The target is a DinB-like domain-containing protein from Armatimonadota, with the sequence: MSNQLQMGLSELFREVFEGVAPEASGTWFVQGKEAIFDAVQQLPAADASVRKCGMSASIGAHVRHLCYYLQLFNANLREENPDSDWEGSWAVQEFDEESWQRLREELREEYDFAVDWYRSEPTYVDDEQAIYAIANLAHAAYHLGAIRALLPVAGRS

The starting design is a minibinder of 67 residues: QEFRDFSFEEIAALLSILMAEAQVGEYEELLENEDITDEEREEIRELIKYNKSRIEKIIEFLRRRRQ

The two are predicted to dock like this:
Amino acid sequence: MSNQLQMGLSELFREVFEGVAPEASGTWFVQGKEAIFDAVQQLPAADASVRKCGMSASIGAHVRHLCYYLQLFNANLREENPDSDWEGSWAVQEFDEESWQRLREELREEYDFAVDWYRSEPTYVDDEQAIYAIANLAHAAYHLGAIRALLPVAGRS
Amino acid sequence: QEFRDFSFEEIAALLSILMAEAQVGEYEELLENEDITDEEREEIRELIKYNKSRIEKIIEFLRRRRQ
Repeated sequence: MSNQLQMGLSELFREVFEGVAPEASGTWFVQGKEAIFDAVQQLPAADASVRKCGMSASIGAHVRHLCYYLQLFNANLREENPDSDWEGSWAVQEFDEESWQRLREELREEYDFAVDWYRSEPTYVDDEQAIYAIANLAHAAYHLGAIRALLPVAGRS
Repeated sequence: QEFRDFSFEEIAALLSILMAEAQVGEYEELLENEDITDEEREEIRELIKYNKSRIEKIIEFLRRRRQ
């Protein structure tokens, strides 16, 4: 993977979670303060737990699944091979304030590990790891989109 | 017969399409909800229109670069 492409992946990954860096030339995903951490920082657990009829998942469930995906990605970077439970990663739809705060802290921890890896200019062990790095970013961008769509509805439930 | 790698800008554009499509998908599911007001429905329809227009603009950007 080229050095410029790697720098771009690290900047896009940061943008999805933290928003644009002060020195960035522009924005690709966010307009204003709608990165993942901005979206969930002030969201009460009750609003994160809203699941209206027809919704596939609450905001909290999206964040939990996103955190699960990051945990798998980070485990792969550590050469670990944990059991996966994709269906179980969606199972929790409702949170109290303590479990919601714990989830947001866990998400921050997993993000911090992953973003440090992107910034480290890694030597990819094979093409599959490069694909996984791109897929990890794509997955995060997808869930940012889903979370942003649900924010206006969650507060009005 | 030479292959050309995607640039950083092309990858970012493709991922922006994915994000906007996720938003449209959630909004279209919300429109099937009978518990929202007519005002909420109109707001959601405008959000769908905005995101679909953004997707079209990104696709046109990609077409110009691949000519």

The site is largely helical. It runs from the target's Leu5, Gly8, Leu9 and Leu12, past a loop bearing Trp28 and Phe29, to a stretch rich in small residues, including Ala141, Gly145, Ala146 and Ala149. The binder has two helices and at first cannot be placed on the target with confidence. All structures and outcomes described here are computed, and none rests on a binding measurement.

The first design carries Ala12Leu in the binder's first helix, where the alanine has no assignable contacts as yet. This variant probably binds less strongly than the start, according to the prediction. It too lacks a reliable pose, so contacts cannot explain the difference.

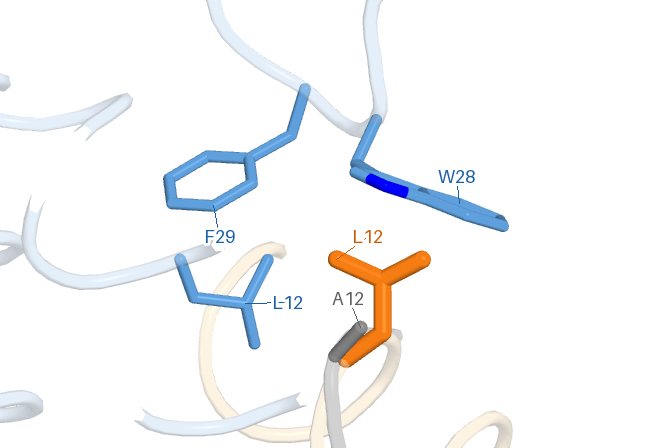
Ala12Leu near the target's Leu12, Trp28 and Phe29, with the old side chain in gray, the new one in orange and target residues in blue. Each close-up shows one of several predicted models, with close polar atoms joined by dashes; the description keeps to bonds found in a majority of the models.

Phe8Leu, one turn earlier, replaces an aromatic residue whose partners are likewise undefined. Computed against the start, the outcome is positive for binding, and the mutation is kept. The binder now takes a definite position, with its Leu8 against the target's Gly8. A glycine leaves a shallow hollow on a helix, which leucine may fit more easily than a rigid ring.

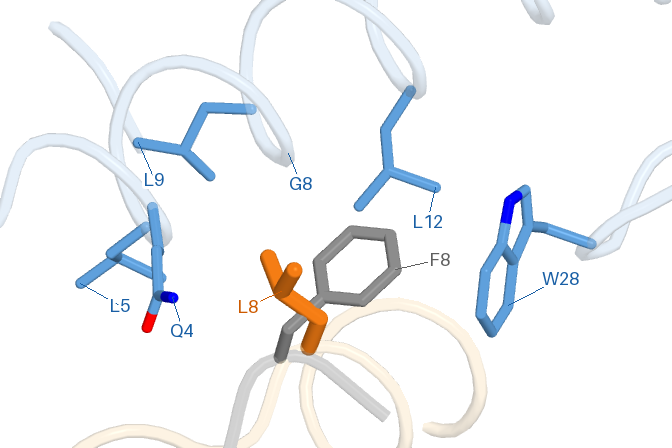
Phe8Leu beside the target's Leu5, Gly8, Leu9 and Leu12.

Ala12Ile/Gln23His/Asn33Tyr alters three contacts: binder Ala12 rests on the target's Trp28, Gln23 on its Gly145 and Ala149, and the loop residue Asn33 on its Cys53. Predicted binding is greatly impaired relative to the best design so far. The defined pose disappears. All three replacements add bulk and could crowd the interface, but their effects cannot be separated.

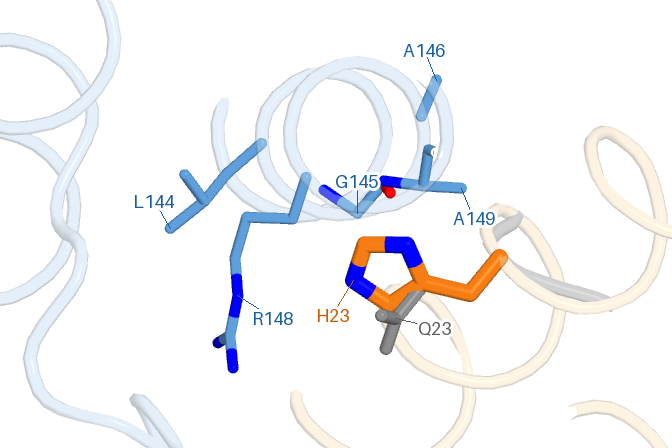
Gln23His, laid onto the earlier pose, near the target's Gly145, Arg148 and Ala149.

Arg54Tyr changes a residue of the second helix that only grazes the target's Phe29 and Gln31. The variant is expected to bind less strongly. The tyrosine brushes target Trp28, and binder Ala12 gains target Leu12, but binder Ile11 loses target Leu9, and binder Leu15 loses target Leu12 and Ala141. A change at the edge thus seems to disturb the seating of the first helix.

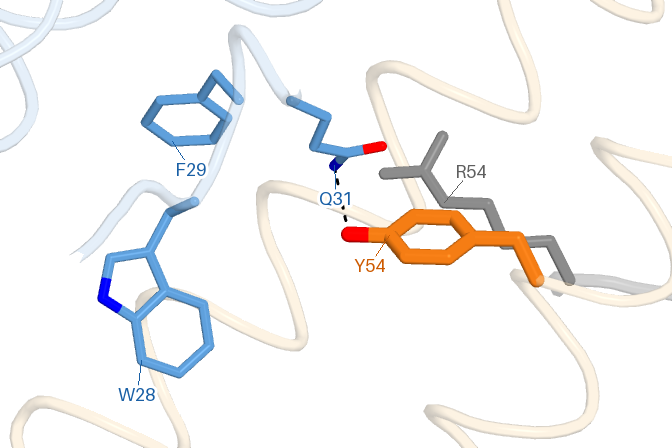
Arg54Tyr with the target's Trp28, Phe29 and Gln31.

In Ala22Met/Gln23Val/Glu43Gln, the original alanine lies against the target's Tyr142, Gly145 and Ala146, the glutamine against its Gly145 and Ala149, and the glutamate forms a salt bridge with its Arg156. The computed outcome is strongly negative for binding. No dependable placement remains. Methionine may be too long for the close approach at position 22, although the other mutations could contribute.

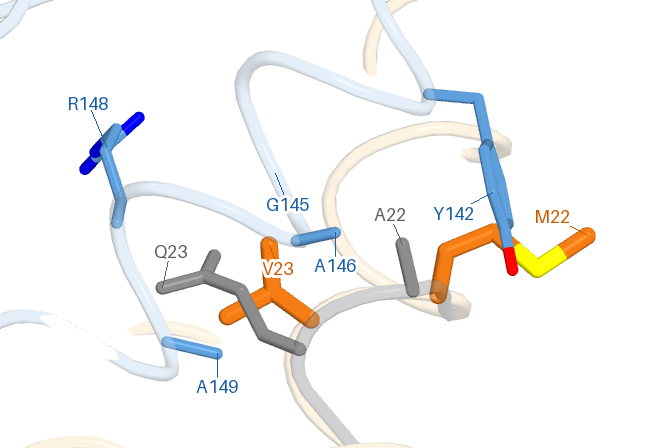
Ala22Met and Gln23Val opposite the target's Tyr142, Gly145, Ala146 and Ala149.

Ile11Met replaces a first-helix side chain that sits against the target's Leu9 and Leu12. In terms of binding, the variant is predicted to be impaired. Its position on the target becomes uncertain. Both residues are hydrophobic, so the compact, branched shape of isoleucine probably matters.

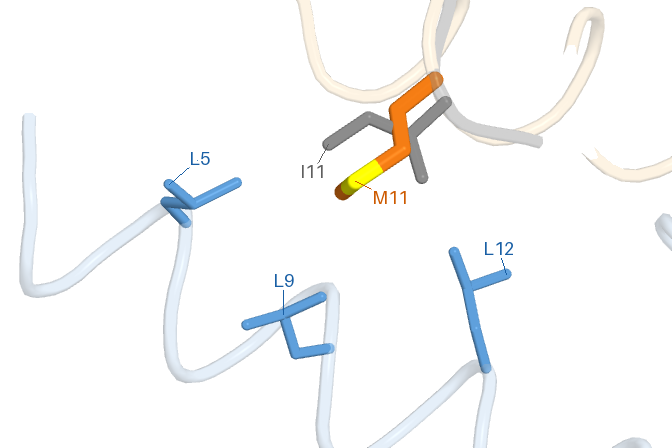
Ile11Met beside the target's Leu5, Leu9 and Leu12.

Glu29Gln removes a charge late in the first helix, where the glutamate skims the target's Gly54 and Ser56. The modelled variant probably binds about as strongly as the best design so far, and it is not adopted. Glutamine makes the same faint contacts, suggesting that the negative charge contributes little.

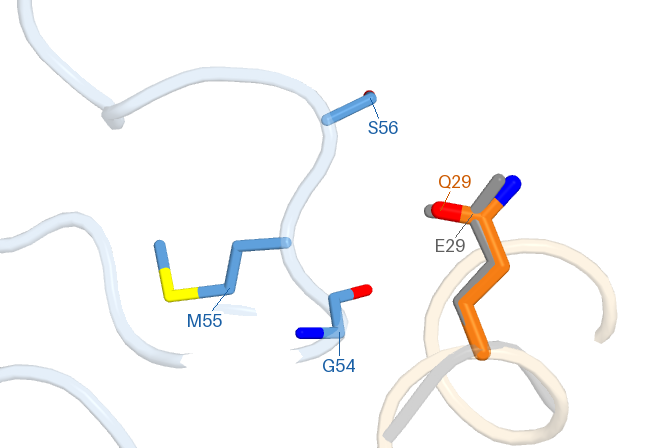
Glu29Gln next to the target's Gly54, Met55 and Ser56.

Gln1Asn/Leu15Glu/Tyr27Phe involves a terminal glutamine with no steady partner, a leucine that meets the target's Leu12, Phe29, Leu137, Ala138 and Ala141, and a tyrosine that touches its Ala149. Computed against the best design so far, the result is strongly negative for binding. The binder no longer docks convincingly. Burying a carboxylate among nonpolar groups is costly, which makes Leu15Glu the likeliest cause, though it is not tested alone.

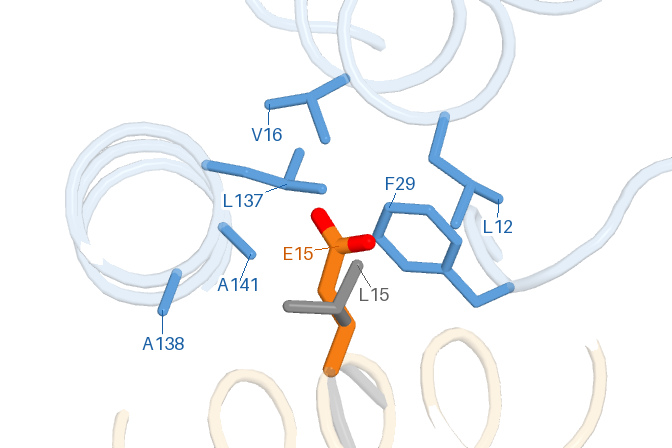
Leu15Glu, laid onto the earlier pose, among the target's Leu12, Phe29, Leu137, Ala138 and Ala141.

Glu9Phe/Ala22Thr/Arg54Met replaces the glutamate lying on target Trp28, the alanine facing target Gly145 and its neighbours, and the arginine near target Phe29 and Gln31. Modelled binding is severely impaired. No clear pose emerges. The branched threonine may fit poorly in a tight helical contact, but any of the three mutations could be responsible.

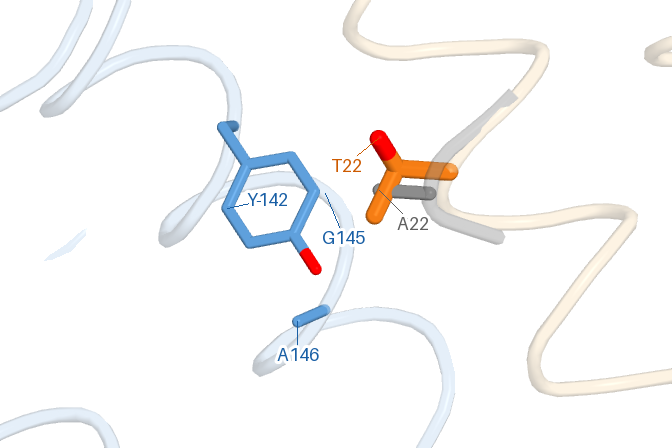
Ala22Thr facing the target's Tyr142, Gly145 and Ala146.

Ala12Ile now appears alone, at the position that touches the target's Trp28. The variant is predicted to bind less strongly. Its placement is unreliable, so this mutation suffices to unsettle the complex. Since leucine also fares worse than alanine here, the space probably suits a small side chain.

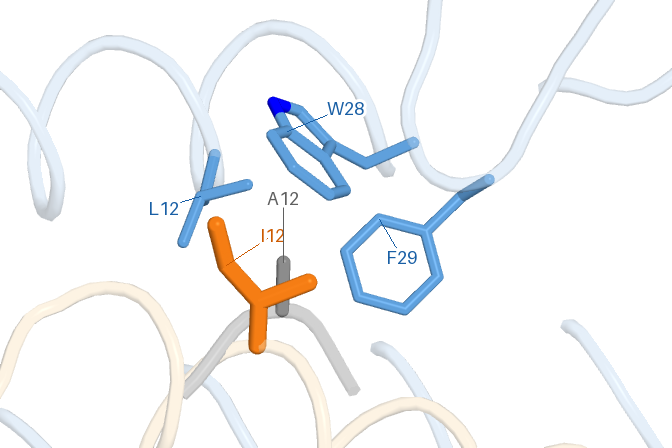
Ala12Ile near the target's Leu12, Trp28 and Phe29.

Leu15Ala shortens the side chain that contacts the target's Leu12, Phe29, Leu137, Ala138 and Ala141. The computed outcome is strongly positive for binding, and Phe8Leu/Leu15Ala becomes the best design so far. The alanine retains only target Phe29, but binder Ile11 reaches target Ile134, binder Ala12 reaches target Leu12, and binder Ser16 forms a hydrogen bond to the backbone of target Trp28. Despite its many contacts, leucine may have propped the helix away from the surface. A small nonpolar residue would let its neighbours settle without burying a charge.

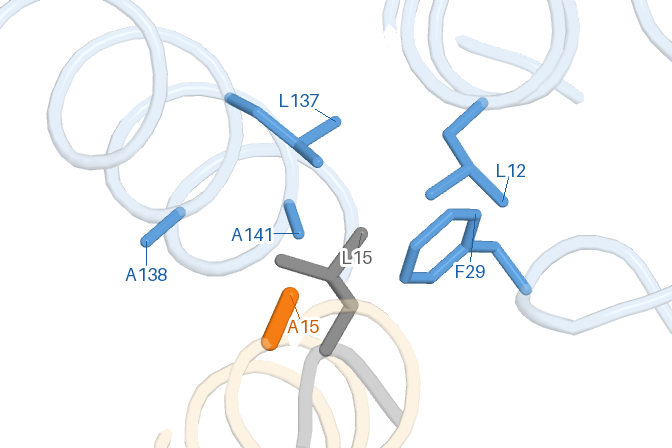
Leu15Ala among the target's Leu12, Phe29, Leu137, Ala138 and Ala141.

Ala22Met/Glu26Gln/Glu43Pro changes the alanine over target Gly145, a glutamate lying along target Ala146, Ala149 and Leu150, and the glutamate paired with target Arg156. Binding is predicted to be greatly impaired. The complex loses its defined geometry. Crowding at position 22 is again plausible, and proline could also distort the second helix, so the cause remains unresolved.

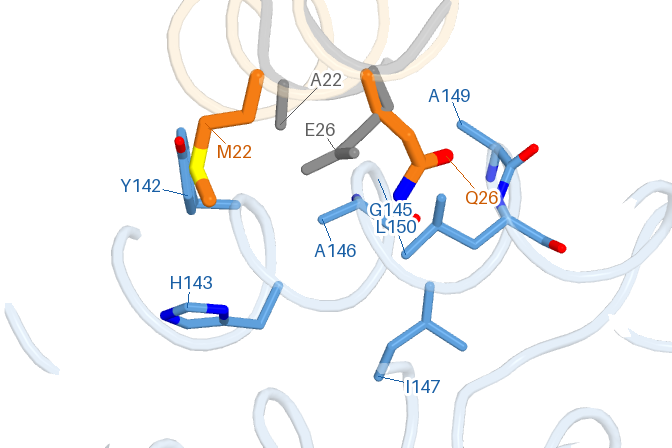
Glu26Gln and Ala22Met, laid onto the earlier pose, by the target's Tyr142, Gly145, Ala146, Ala149 and Leu150.

Arg54His replaces an arginine that by now donates a hydrogen bond to the backbone of the target's Trp28. The variant is expected to bind less strongly. Histidine only brushes target Gln31, and a new hydrogen bond from binder Glu29 to the backbone of target Ser56 does not compensate. With tyrosine also unfavorable, the position seems to prefer the long, flexible arginine to a ring.

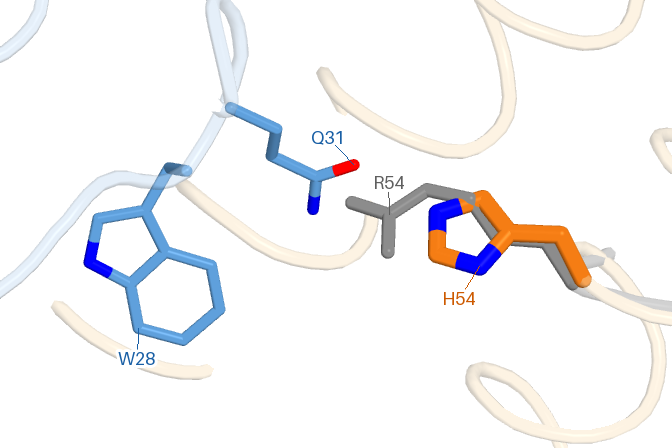
Arg54His with the target's Trp28 and Gln31.

Gln23Lys puts a positive charge where glutamine lies against the target's Gly145 and Ala149. Computed against the best design so far, the outcome is strongly negative for binding. Lysine keeps both local contacts, but the binder's Ser16 and Arg54 lose their hydrogen bonds to the backbone of target Trp28. The mutation may shift the binder enough to break these distant, directional interactions.

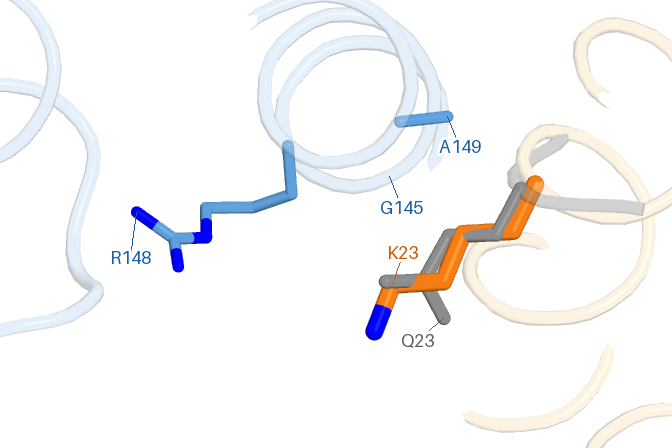
Gln23Lys beside the target's Gly145, Arg148 and Ala149.

Gln23Asn keeps the amide at the same contact with target Gly145 and Ala149, on a side chain shorter by one methylene. Predicted binding is severely impaired. The binder has no settled position. An amide alone is apparently insufficient, and glutamine's reach or its greater preference for helices may be needed.

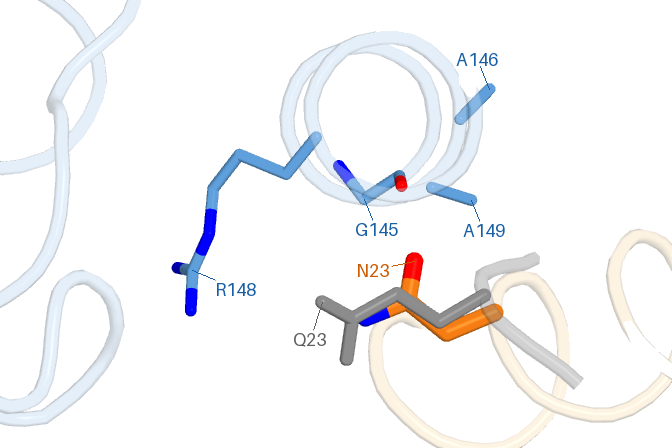
Gln23Asn beside the target's Gly145, Ala146, Arg148 and Ala149.

Leu8His/Ser16Val/Ala22Ile replaces the leucine on target Gly8 and Leu12, the serine bonded to target Trp28, and the alanine on target Tyr142, Gly145 and Ala146. The modelled variant probably binds far less strongly. It cannot be placed reliably. Each mutation offers a possible reason: histidine adds polarity to a hydrophobic patch, valine lacks the hydroxyl, and isoleucine needs more room.

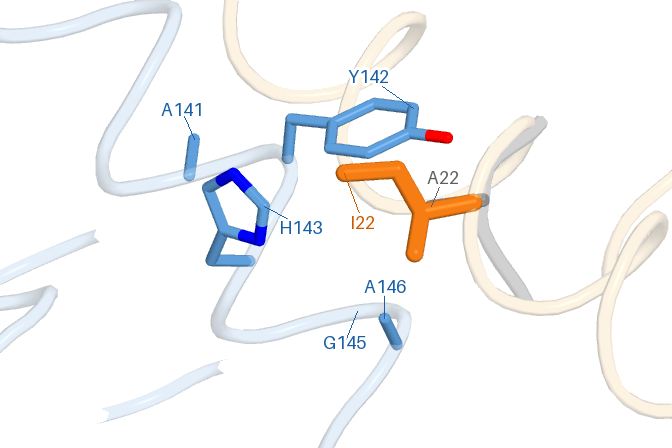
Ala22Ile, laid onto the earlier pose, against the target's Tyr142, Gly145 and Ala146.

Arg4Asp/Glu29Arg/Glu40Gln redistributes peripheral charge. Binder Arg4, in the opening loop, forms a salt bridge with target Asp127, binder Glu29 touches target Gly54, and binder Glu40, in the second helix, pairs with target Arg156. The computed outcome is positive for binding, and all three mutations are kept. The aspartate accepts a hydrogen bond from the backbone of target Ser2, the new arginine still touches Gly54, and the glutamine has no steady partner. Both salt bridges are lost, perhaps cheaply because exposed ion pairs compete with water. No single mutation can be credited with the gain.

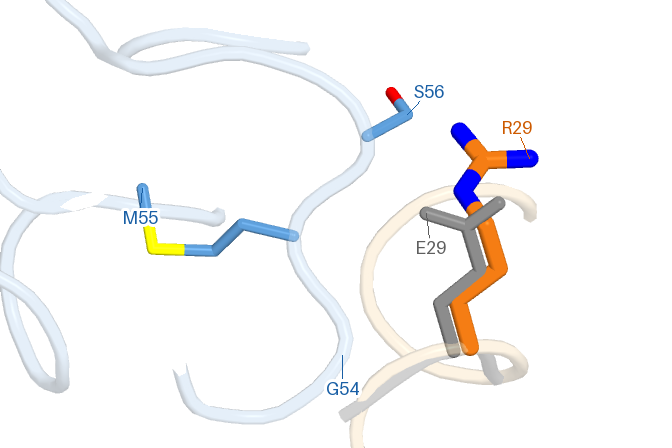
Glu29Arg next to the target's Gly54, Met55 and Ser56.

Gln23Lys returns on this new background, where glutamine still meets the target's Gly145 and Ala149. Binding is predicted to be impaired. Lysine preserves those contacts but sits close to the like-charged target Arg148, while binder Leu8 loses target Leu9 and binder Ser16 loses its bond to target Trp28. Repulsion may contribute, although the feature shared by both lysine designs is disruption farther along the interface.

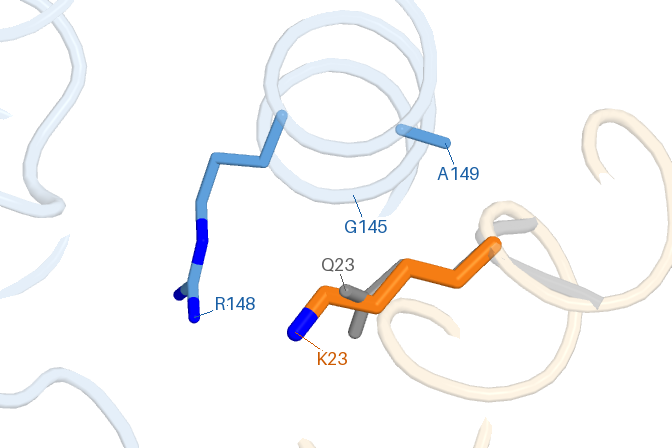
Gln23Lys with the target's Gly145, Arg148 and Ala149.

The best design overall is Arg4Asp/Phe8Leu/Leu15Ala/Glu29Arg/Glu40Gln, which has a confidently modelled interface and is predicted to bind far better than the start. Its sequence is: QEFDDFSLEEIAALASILMAEAQVGEYERLLENEDITDEQREEIRELIKYNKSRIEKIIEFLRRRRQ

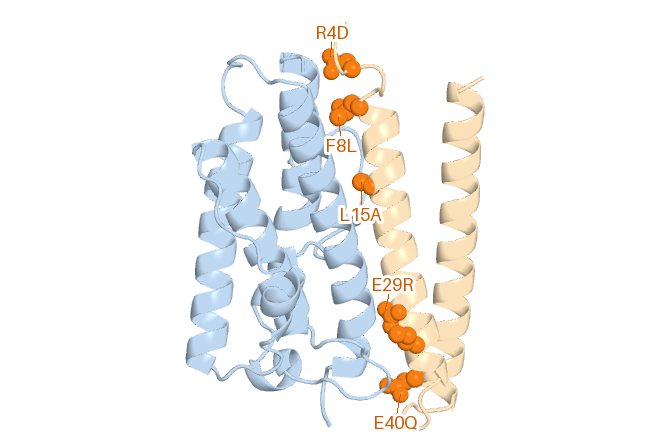
The whole final complex, with the target in pale blue, the binder in pale orange and side chains that differ from the start as orange spheres.

For this target, the predictions favor a binder that lays one helix closely along the site. At one end they favor hydrophobic side chains of particular shape: leucine at binder position 8 against the target's Leu5, Gly8, Leu9 and Leu12, and isoleucine at 11 against its Leu9 and Ile134. In the middle they favor alanine at 12 and 15, by the target's Trp28 and Phe29. Alanine probably also suits position 22, over target Gly145, although its replacements all come with other mutations. The binder's Phe3, Leu18, Met19 and Leu30 add nonpolar contacts whose importance is untested.

Among polar residues, the favored binder keeps glutamine at 23, and serine at 16 and arginine at 54 for hydrogen bonds to the backbone of target Trp28. The salt bridges from binder positions 4 and 40 appear dispensable, and position 29 tolerates different charges. The predictions disfavor bulk at 12, 15 and probably 22, methionine at 11, lysine or asparagine at 23, rings at 54 and, more tentatively, a buried charge at 15. A side chain is best judged by how well it lets the whole helix sit, even when it makes few contacts of its own.